Client: Which surface of the target does this antibody Fv cover?

Consultant: The target is a TfoX N-terminal domain-containing protein from Pseudomonadota. The Fv covers its N-terminus, the following helix and a nearby acidic stretch, a surface mixing hydrophobic side chains with negative charges. All structures and outcomes here come from computation, not experiment.

Client: Here is the target sequence: MPLSPGFSDYVVELLAGLGRVEARRMFGGAGLFRDGVMFGVLLNDVVYFRVDDALQADLKAQGSEPWVYTRNDEAREMGYWRMPETAADDPDEAVDVARRSYAAAVKRKGDGVTKPKRTAAKKAPVKKAATVKSPAKARAKK

And the starting binder: VH: QITLKESGPTLVKPTQTLTLTCTVSGFSVSKSRVHWIRQPPGKALEWLGVIKRDGDTDYNAAFMSRLTITKDNSKNQVVLTMNNMDPVDTATYYCARPRVFRVSFAYWGQGTLVTVSS VL: DIQMTQSPSSLSASVGDRVTITCKASQDIYNKLAWYQQKPGKAPKLLIYDASRLRTGVPDRFSGSGYGTDFTFTISSLQPEDIATYFCQQDYDSPLTFGQGTKLEIK

Modelled complex:
Amino acid sequence: MPLSPGFSDYVVELLAGLGRVEARRMFGGAGLFRDGVMFGVLLNDVVYFRVDDALQADLKAQGSEPWVYTRNDEAREMGYWRMPETAADDPDEAVDVARRSYAAAVKRKGDGVTKPKRTAAKKAPVKKAATVKSPAKARAKK
Amino acid sequence: QITLKESGPTLVKPTQTLTLTCTVSGFSVSKSRVHWIRQPPGKALEWLGVIKRDGDTDYNAAFMSRLTITKDNSKNQVVLTMNNMDPVDTATYYCARPRVFRVSFAYWGQGTLVTVSS
Amino acid sequence: DIQMTQSPSSLSASVGDRVTITCKASQDIYNKLAWYQQKPGKAPKLLIYDASRLRTGVPDRFSGSGYGTDFTFTISSLQPEDIATYFCQQDYDSPLTFGQGTKLEIK
Repeated sequence: MPLSPGFSDYVVELLAGLGRVEARRMFGGAGLFRDGVMFGVLLNDVVYFRVDDALQADLKAQGSEPWVYTRNDEAREMGYWRMPETAADDPDEAVDVARRSYAAAVKRKGDGVTKPKRTAAKKAPVKKAATVKSPAKARAKK
Repeated sequence: QITLKESGPTLVKPTQTLTLTCTVSGFSVSKSRVHWIRQPPGKALEWLGVIKRDGDTDYNAAFMSRLTITKDNSKNQVVLTMNNMDPVDTATYYCARPRVFRVSFAYWGQGTLVTVSS
Repeated sequence: DIQMTQSPSSLSASVGDRVTITCKASQDIYNKLAWYQQKPGKAPKLLIYDASRLRTGVPDRFSGSGYGTDFTFTISSLQPEDIATYFCQQDYDSPLTFGQGTKLEIK
């Protein structure tokens, strides 16, 4: 399913409180970037945010679900979780979740105890076209 | 608690300009979009237009020649202005807020019936 | 403009009955369809979004299904408080458009 007309612009407009956010087209959707760091993914008019452990726990408690990529009938979680329904009704909460997500994305990109420090990562993820998942995970998964 | 409330005249004469004010609380019009939607008696809802967070507007082409939506962020108000009213414009007028990433309307004002007649 | 056509225009049913209303879009709108309940003199109330997702606080006797152009709204066991007019709405593209409504009455 392609993104609806104007969906990316709507998301960027909403998240303006986070700073300069861009949507960049990628494989049947878009990536959300700030300062060259991807922190979100737009697929089938669903917003998914990069999480760390704390954010993941909070989003799960709010009824959110992980983005699951299925290839060859195997499901893989991508480290992104759906915007919670409470944030879908509260623009300030949506910006707060996005801010936490950006912080998680920055930390993951630039810091690993067992890995050398990286100077730059690719601005967009390298992935194959994903099969669309509903918030209820319509495809087989873990 | 999120609320919206329409206010303005309930009777206008043909050719007059209608001005309706939507007063909101529980959210800021500087941080959300607000839409205007009307319902002629016994008929389907008609989307009129939207004012965005930055003040840009998008109007239904059927009404855009007569329609202006503005807002006042400090008063938390959105204003509908519709010129050259006609009896066919008799309807209940609503302001509404969509869900954050959808244009399905979770929050509606109570509506105000505007009658256009001599 | 995307036209939304509902069927039937009116419906009479008994308490406990299963009620089904359909909505057809003039073009592919994927799952971008909402269902509203409107009681006389009141604003519409959002029940279902994204074709099948129930809004928090809406009783689970209400359900929706469909994708593309053909959508179905179902009340599994009609209750007296369900007397209302029901509308579909597409939220895929501007201008936003609504079905003409289905008036539901109790026999």

Numbering runs sequentially along each chain, not by an antibody scheme. The first design combines heavy A106Y in CDR-H3 with light Y92V in CDR-L3. The alanine grazes target D89, and the tyrosine rests on target S4 and P5. What happens?

Consultant: The pair is predicted to impair binding severely, and no reliable pose emerges. Crowding near D89 or lost aromatic packing on P5 could be responsible, but the replacements cannot be separated.

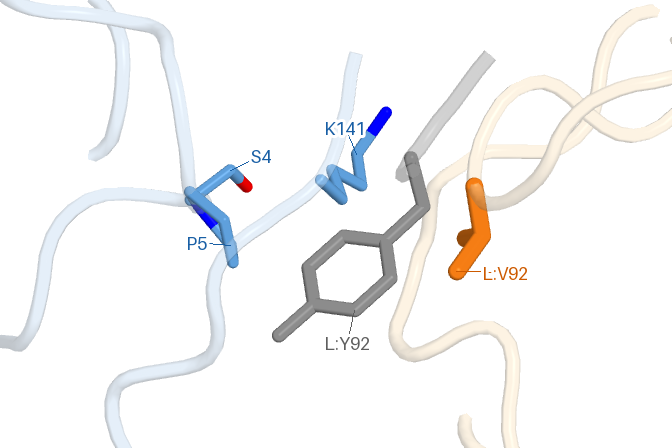
Light Y92V beside target S4, P5 and K141, with the old side chain gray, the new one orange and target residues blue. Only one of the repeated predictions is pictured each time, with dashes for its possible hydrogen bonds; the text counts only contacts that most of the models share.

Client: What about heavy R53K in CDR-H2 with light Y30W in CDR-L1? The arginine lies against target E13 and L14, its backbone hydrogen-bonding to E13. The tyrosine covers target M1 and P2.

Consultant: This is a far poorer predicted binder, with no dependable placement. Charge and aromatic character are preserved, so side-chain shape may matter at one or both sites.

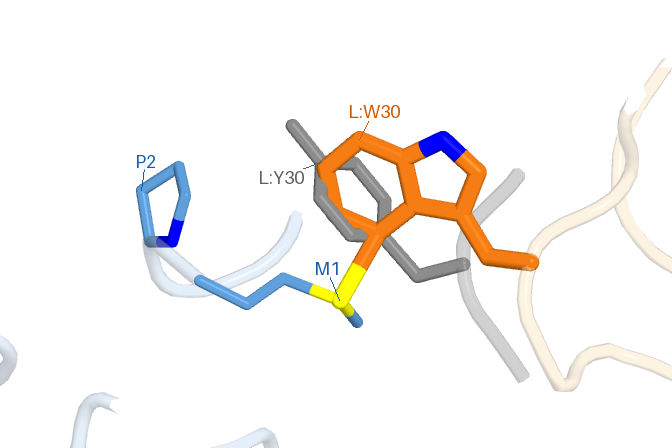
Light Y30W beside target M1 and P2.

Client: And heavy R33K alone? This CDR-H1 arginine leans on target Y10 and forms a salt bridge with target E13.

Consultant: It is predicted to be very damaging, leaving the pose unresolved. Lysine keeps the charge, which suggests that arginine's flat guanidinium group matters: it can lie against a ring while hydrogen-bonding to a carboxylate.

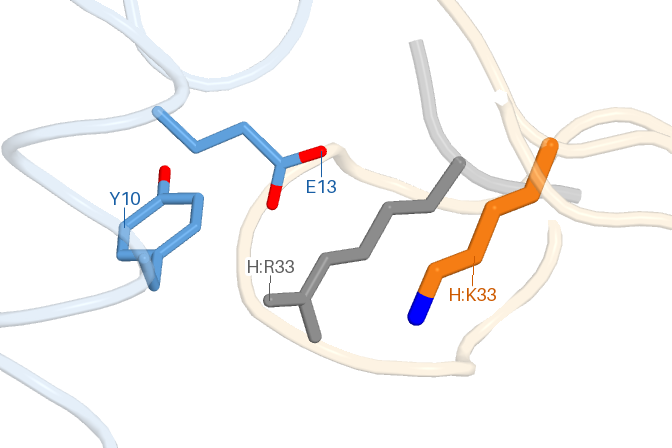
Heavy R33K beside target Y10 and E13.

Client: Suppose heavy K31H in CDR-H1 accompanies heavy R53W. The lysine pairs with target D92, and the arginine touches target E13 and L14.

Consultant: That design is expected to be a weaker binder. Its contacts are uncertain, but giving up positive charge at both sites plausibly suits this acidic surface poorly.

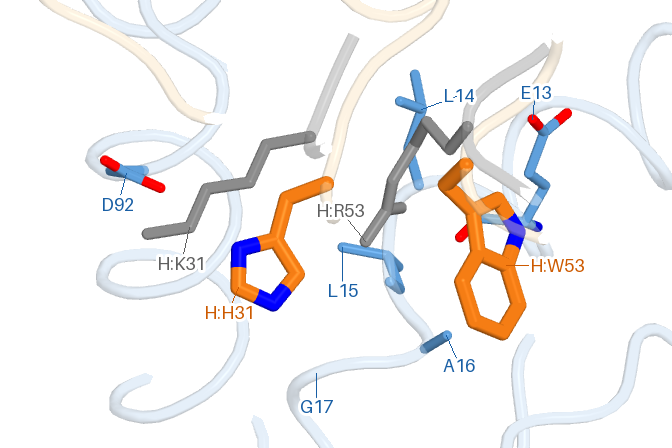
Heavy R53W and K31H with target E13 through G17 and D92.

Client: How do heavy R33Y and heavy R99Y fare? R33 contacts target Y10 and E13. R99, in CDR-H3, forms salt bridges with target E85 and D89, and its backbone hydrogen-bonds to Y10.

Consultant: Together they are predicted to impair binding, and the complex has no settled arrangement. Tyrosine cannot form those salt bridges, a likely cost at either position.

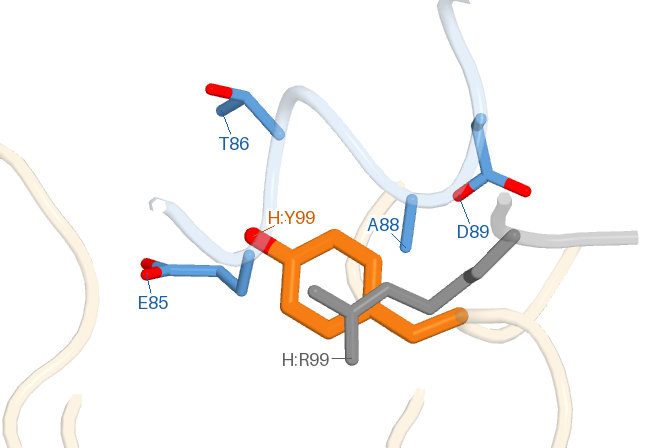
Heavy R99Y beside target E85, T86, A88 and D89.

Client: Now take heavy R33K, at that Y10 and E13 contact, with heavy V100T in CDR-H3. The valine nestles against target L14 and A88 through P91, with hydrogen bonds from its backbone to target Y10 and the A88 backbone.

Consultant: The combination is expected to be a much weaker binder, so the start remains the running best. There is no trustworthy pose, and since R33K alone could explain the drop, this says little about threonine.

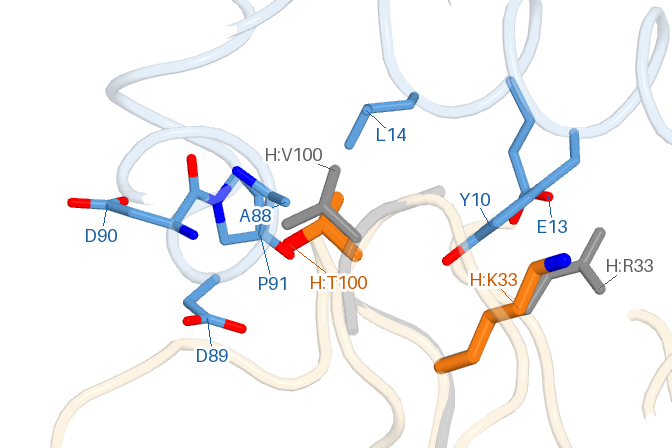
Heavy V100T and R33K laid onto the earlier design's pose, with target Y10, E13, L14 and A88 through P91.

Client: Then what does heavy V100T do alone, starting from those same valine contacts?

Consultant: It is predicted to improve binding and enters the running best. The pose shifts, leaving threonine against target A88. Heavy K31 now meets target P91, heavy K52 meets target E13, and heavy R53 trades packing on target L14 for a hydrogen bond to target Y10. Heavy R99 loses its bonds to Y10 and D89. A valine-sized residue with a hydroxyl may suit this partly polar spot, though the benefit could come from the wider rearrangement.

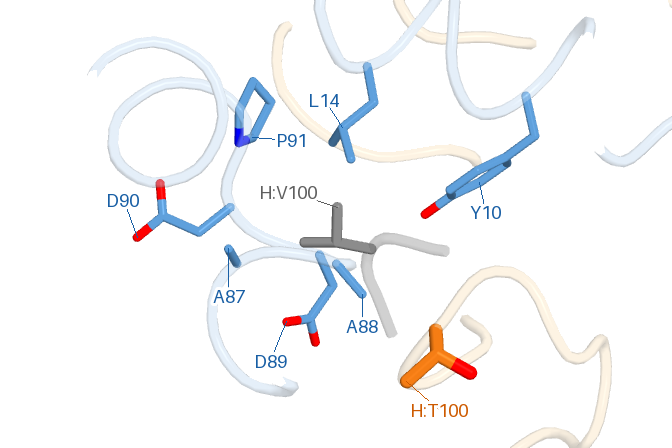
Heavy V100T among target Y10, L14 and A87 through P91.

Client: On that background, consider heavy R33S with light R53Y in CDR-L2. Heavy R33 still engages target Y10 and E13, while light R53 has no persistent contact in this pose.

Consultant: Predicted binding is greatly impaired, with no clear docking geometry. Serine is short and neutral, so losing the heavy R33 contacts is the likelier cause, although the light replacement may contribute.

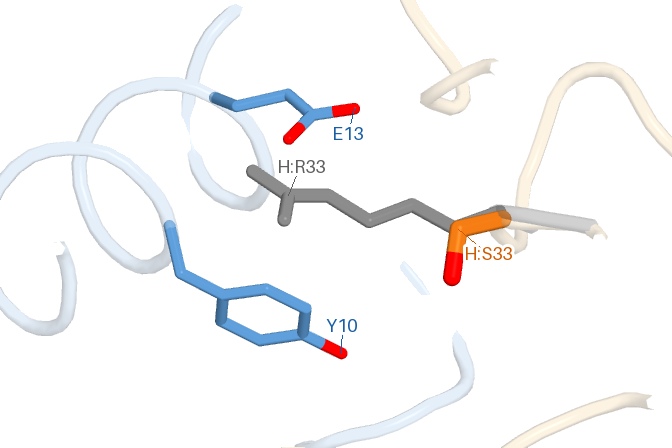
Heavy R33S laid onto the earlier design's pose, beside target Y10 and E13.

Client: What of heavy K31H by itself? The lysine now touches target P91 as well as pairing with target D92.

Consultant: It gives a poorer predicted binder. Histidine keeps the P91 contact but loses the salt bridge, probably because it is shorter and mostly uncharged at neutral pH.

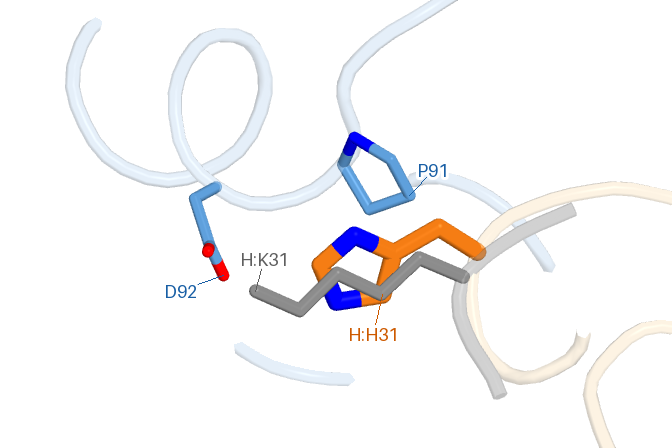
Heavy K31H beside target P91 and D92.

Client: And heavy K52G in CDR-H2 with light D93T in CDR-L3? The lysine sits against target E13, the aspartate against target P5.

Consultant: These are predicted to be highly damaging together, and no firm pose results. Glycine removes a side chain and may loosen its loop, while threonine adds branching near P5. Either could be at fault.

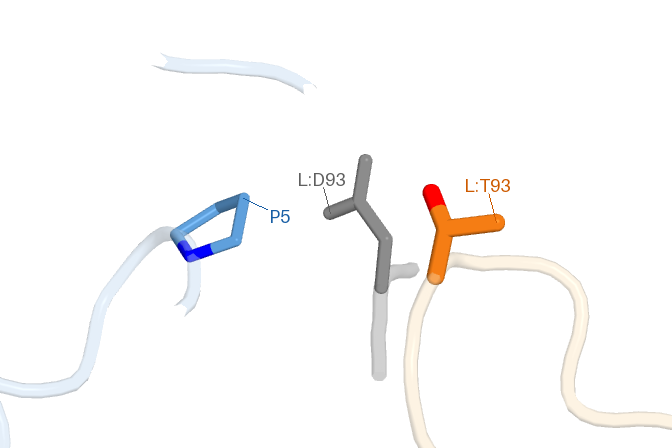
Light D93T beside target P5.

Client: How about heavy F101L in CDR-H3 with light L96Y in CDR-L3? The phenylalanine currently contacts target F7 and Y10, and the light leucine makes no lasting contact.

Consultant: This design is expected to be a stronger binder, and both replacements carry forward. Heavy L101 reaches target V11 and L14 as well as F7 and Y10, while light Y96 has no stable target partner. In the shifted pose, heavy R33 adds packing on target E13, and heavy R53 and R97 hydrogen-bond to the backbones of target L14 and D89, respectively. Heavy K52 leaves E13, and heavy R53 leaves Y10. Leucine may fit the helix's hydrophobic face better than a rigid ring, but an indirect effect of light Y96 remains possible.

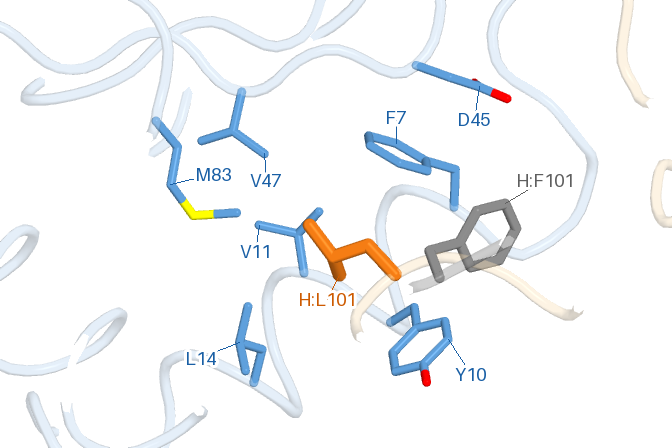
Heavy F101L among target F7, Y10, V11, L14, D45, V47 and M83.

Client: What does heavy R33K do in this setting, where the arginine lies against target Y10 and E13 and retains its salt bridge?

Consultant: It is again predicted to impair binding sharply, without a credible pose. The apparent need for arginine's shape survives the changes around it.

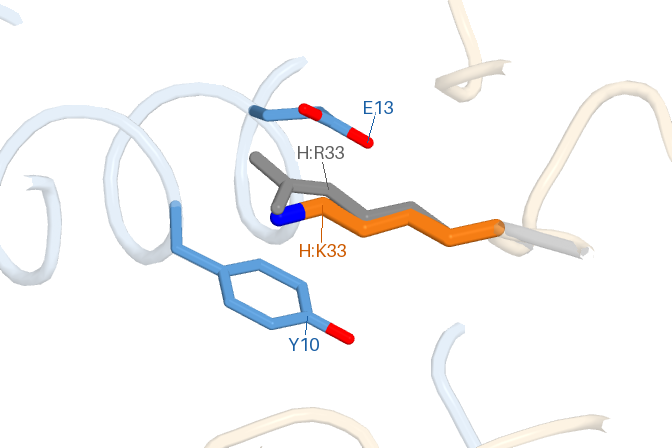
Heavy R33K laid onto the earlier design's pose, beside target Y10 and E13.

Client: Consider heavy R97V in CDR-H3 with light Y30R. The arginine hydrogen-bonds to the target D89 backbone, and the tyrosine touches target M1, P2 and P135.

Consultant: That is a poorer predicted binder than the running best. Heavy V97 has no consistent contact, while light R30 rests on M1 and hydrogen-bonds to the P2 backbone. As the pose moves, heavy R99 settles against D89, and heavy T100 gains a backbone hydrogen bond to target Y10 but loses its packing on target L14 and its bond to target A88. Valine's short reach or the missing aromatic ring could explain the decline.

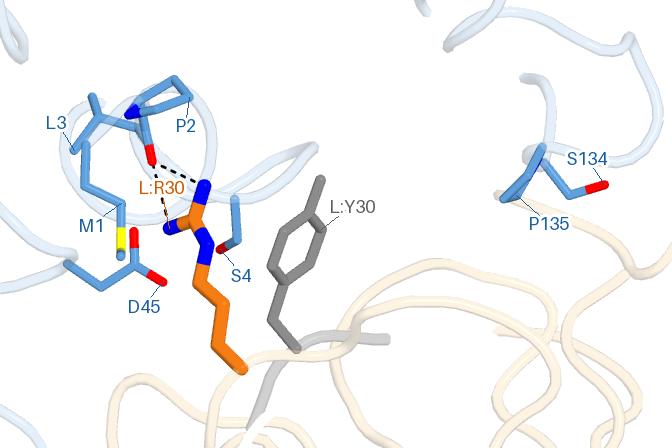
Light Y30R near target M1 through S4, D45, S134 and P135.

Client: What follows from heavy S32Y in CDR-H1 and light S94G in CDR-L3? The serines only brush target P91 and K141, respectively.

Consultant: The pair is predicted to be advantageous and joins the running best. Heavy Y32 lies against P91 and hydrogen-bonds to the target D89 backbone, while light G94 makes no regular contact. With a shift in pose, heavy R97 loses its bond to that backbone, and heavy K31 its packing on target D92. A ring on proline plus a hydrogen bond is a plausible explanation, but glycine's share is not isolated.

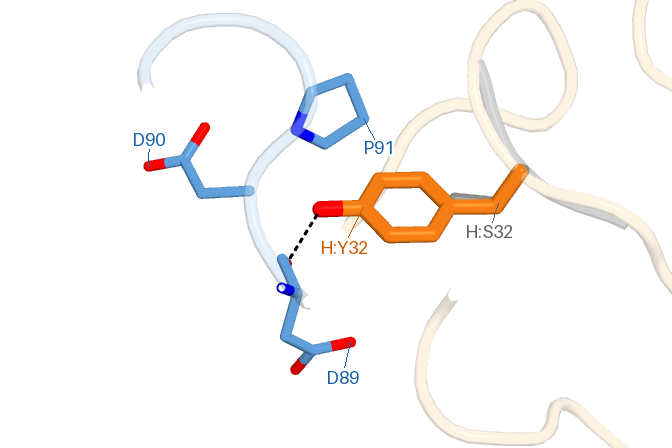
Heavy S32Y beside target D89, D90 and P91, with the old binder laid onto the new pose.

Client: And light Y92Q, where the tyrosine still covers target S4 and P5?

Consultant: A much weaker binder is expected. Glutamine hydrogen-bonds to S4, and the altered pose lets framework residue light Y49 hydrogen-bond to target E85, but the packing on S4 and P5 disappears. Those polar contacts apparently cannot replace the ring's broad surface.

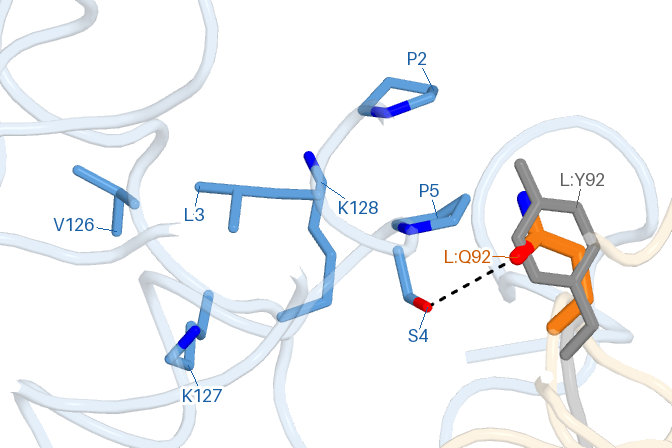
Light Y92Q near target P2 through P5 and V126 through K128.

Client: What about light G94L? That glycine has no settled partner on the target.

Consultant: It is predicted to be tolerated, with essentially no change, and the running best keeps glycine. The pose shifts, but leucine finds no steady partner either, which may explain the indifference.

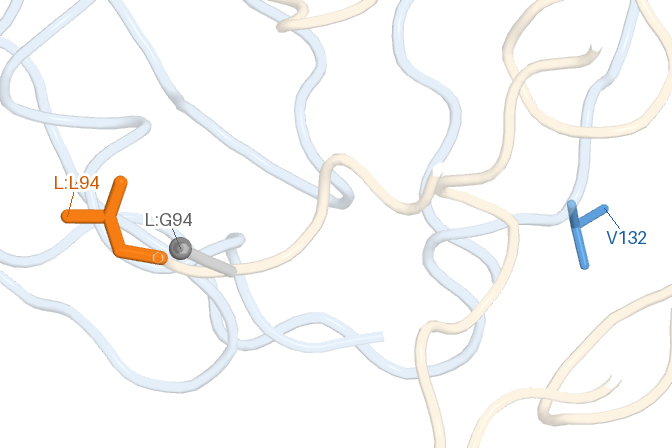
Light G94L near target V132.

Client: How do heavy R33V and heavy L101M compare with the running best? The arginine engages target Y10 and E13, and the leucine target F7, Y10, V11 and L14.

Consultant: They make a far poorer predicted binder whose pose is undetermined. Losing arginine is the probable cause, consistent with every other replacement there, so methionine cannot be judged separately.

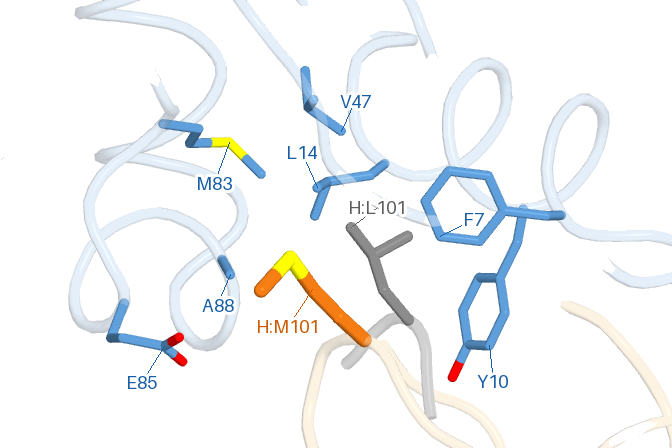
Heavy L101M laid onto the earlier design's pose, among target F7, Y10, L14, V47, M83, E85 and A88.

Client: Which design comes out best overall?

Consultant: The one carrying heavy S32Y, V100T and F101L with light S94G and L96Y. It is a far better predicted binder than the start, with a confidently modelled interface. Its sequence is: VH: QITLKESGPTLVKPTQTLTLTCTVSGFSVSKYRVHWIRQPPGKALEWLGVIKRDGDTDYNAAFMSRLTITKDNSKNQVVLTMNNMDPVDTATYYCARPRTLRVSFAYWGQGTLVTVSS VL: DIQMTQSPSSLSASVGDRVTITCKASQDIYNKLAWYQQKPGKAPKLLIYDASRLRTGVPDRFSGSGYGTDFTFTISSLQPEDIATYFCQQDYDGPYTFGQGTKLEIK

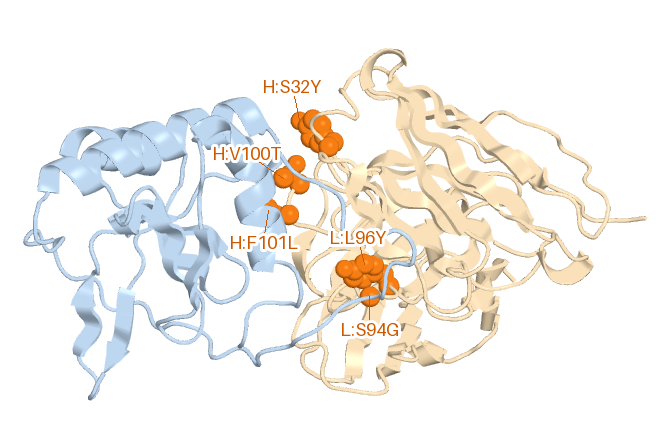
The whole final complex, with the target pale blue, the binder pale orange and side chains differing from the start as orange spheres.

Client: So what does this target want from a binder?

Consultant: The predictions favor positive side chains facing its acidic residues. The clearest case is arginine at heavy 33, against target Y10 and E13, followed by lysine at heavy 31 for target D92. In the best design, heavy R97, light K32 and light R53 also pair with target D89, D45 and E85, respectively, and heavy R53 hydrogen-bonds to E13, though none of these is tested alone.

For packing, they favor tyrosine at light 92 over target S4 and P5, and a small, polar threonine at heavy 100 by target L14 and D89. Paired replacements give more tentative support to leucine at heavy 101 on the hydrophobic helix face, tyrosine at heavy 32 on target P91, and tyrosine at light 30 on target M1 and P2. Light 94 accepts glycine or leucine. The predictions argue against replacing heavy R33, even with lysine, against giving up the charge at heavy 31, and against trading the light Y92 ring for a hydrogen bond.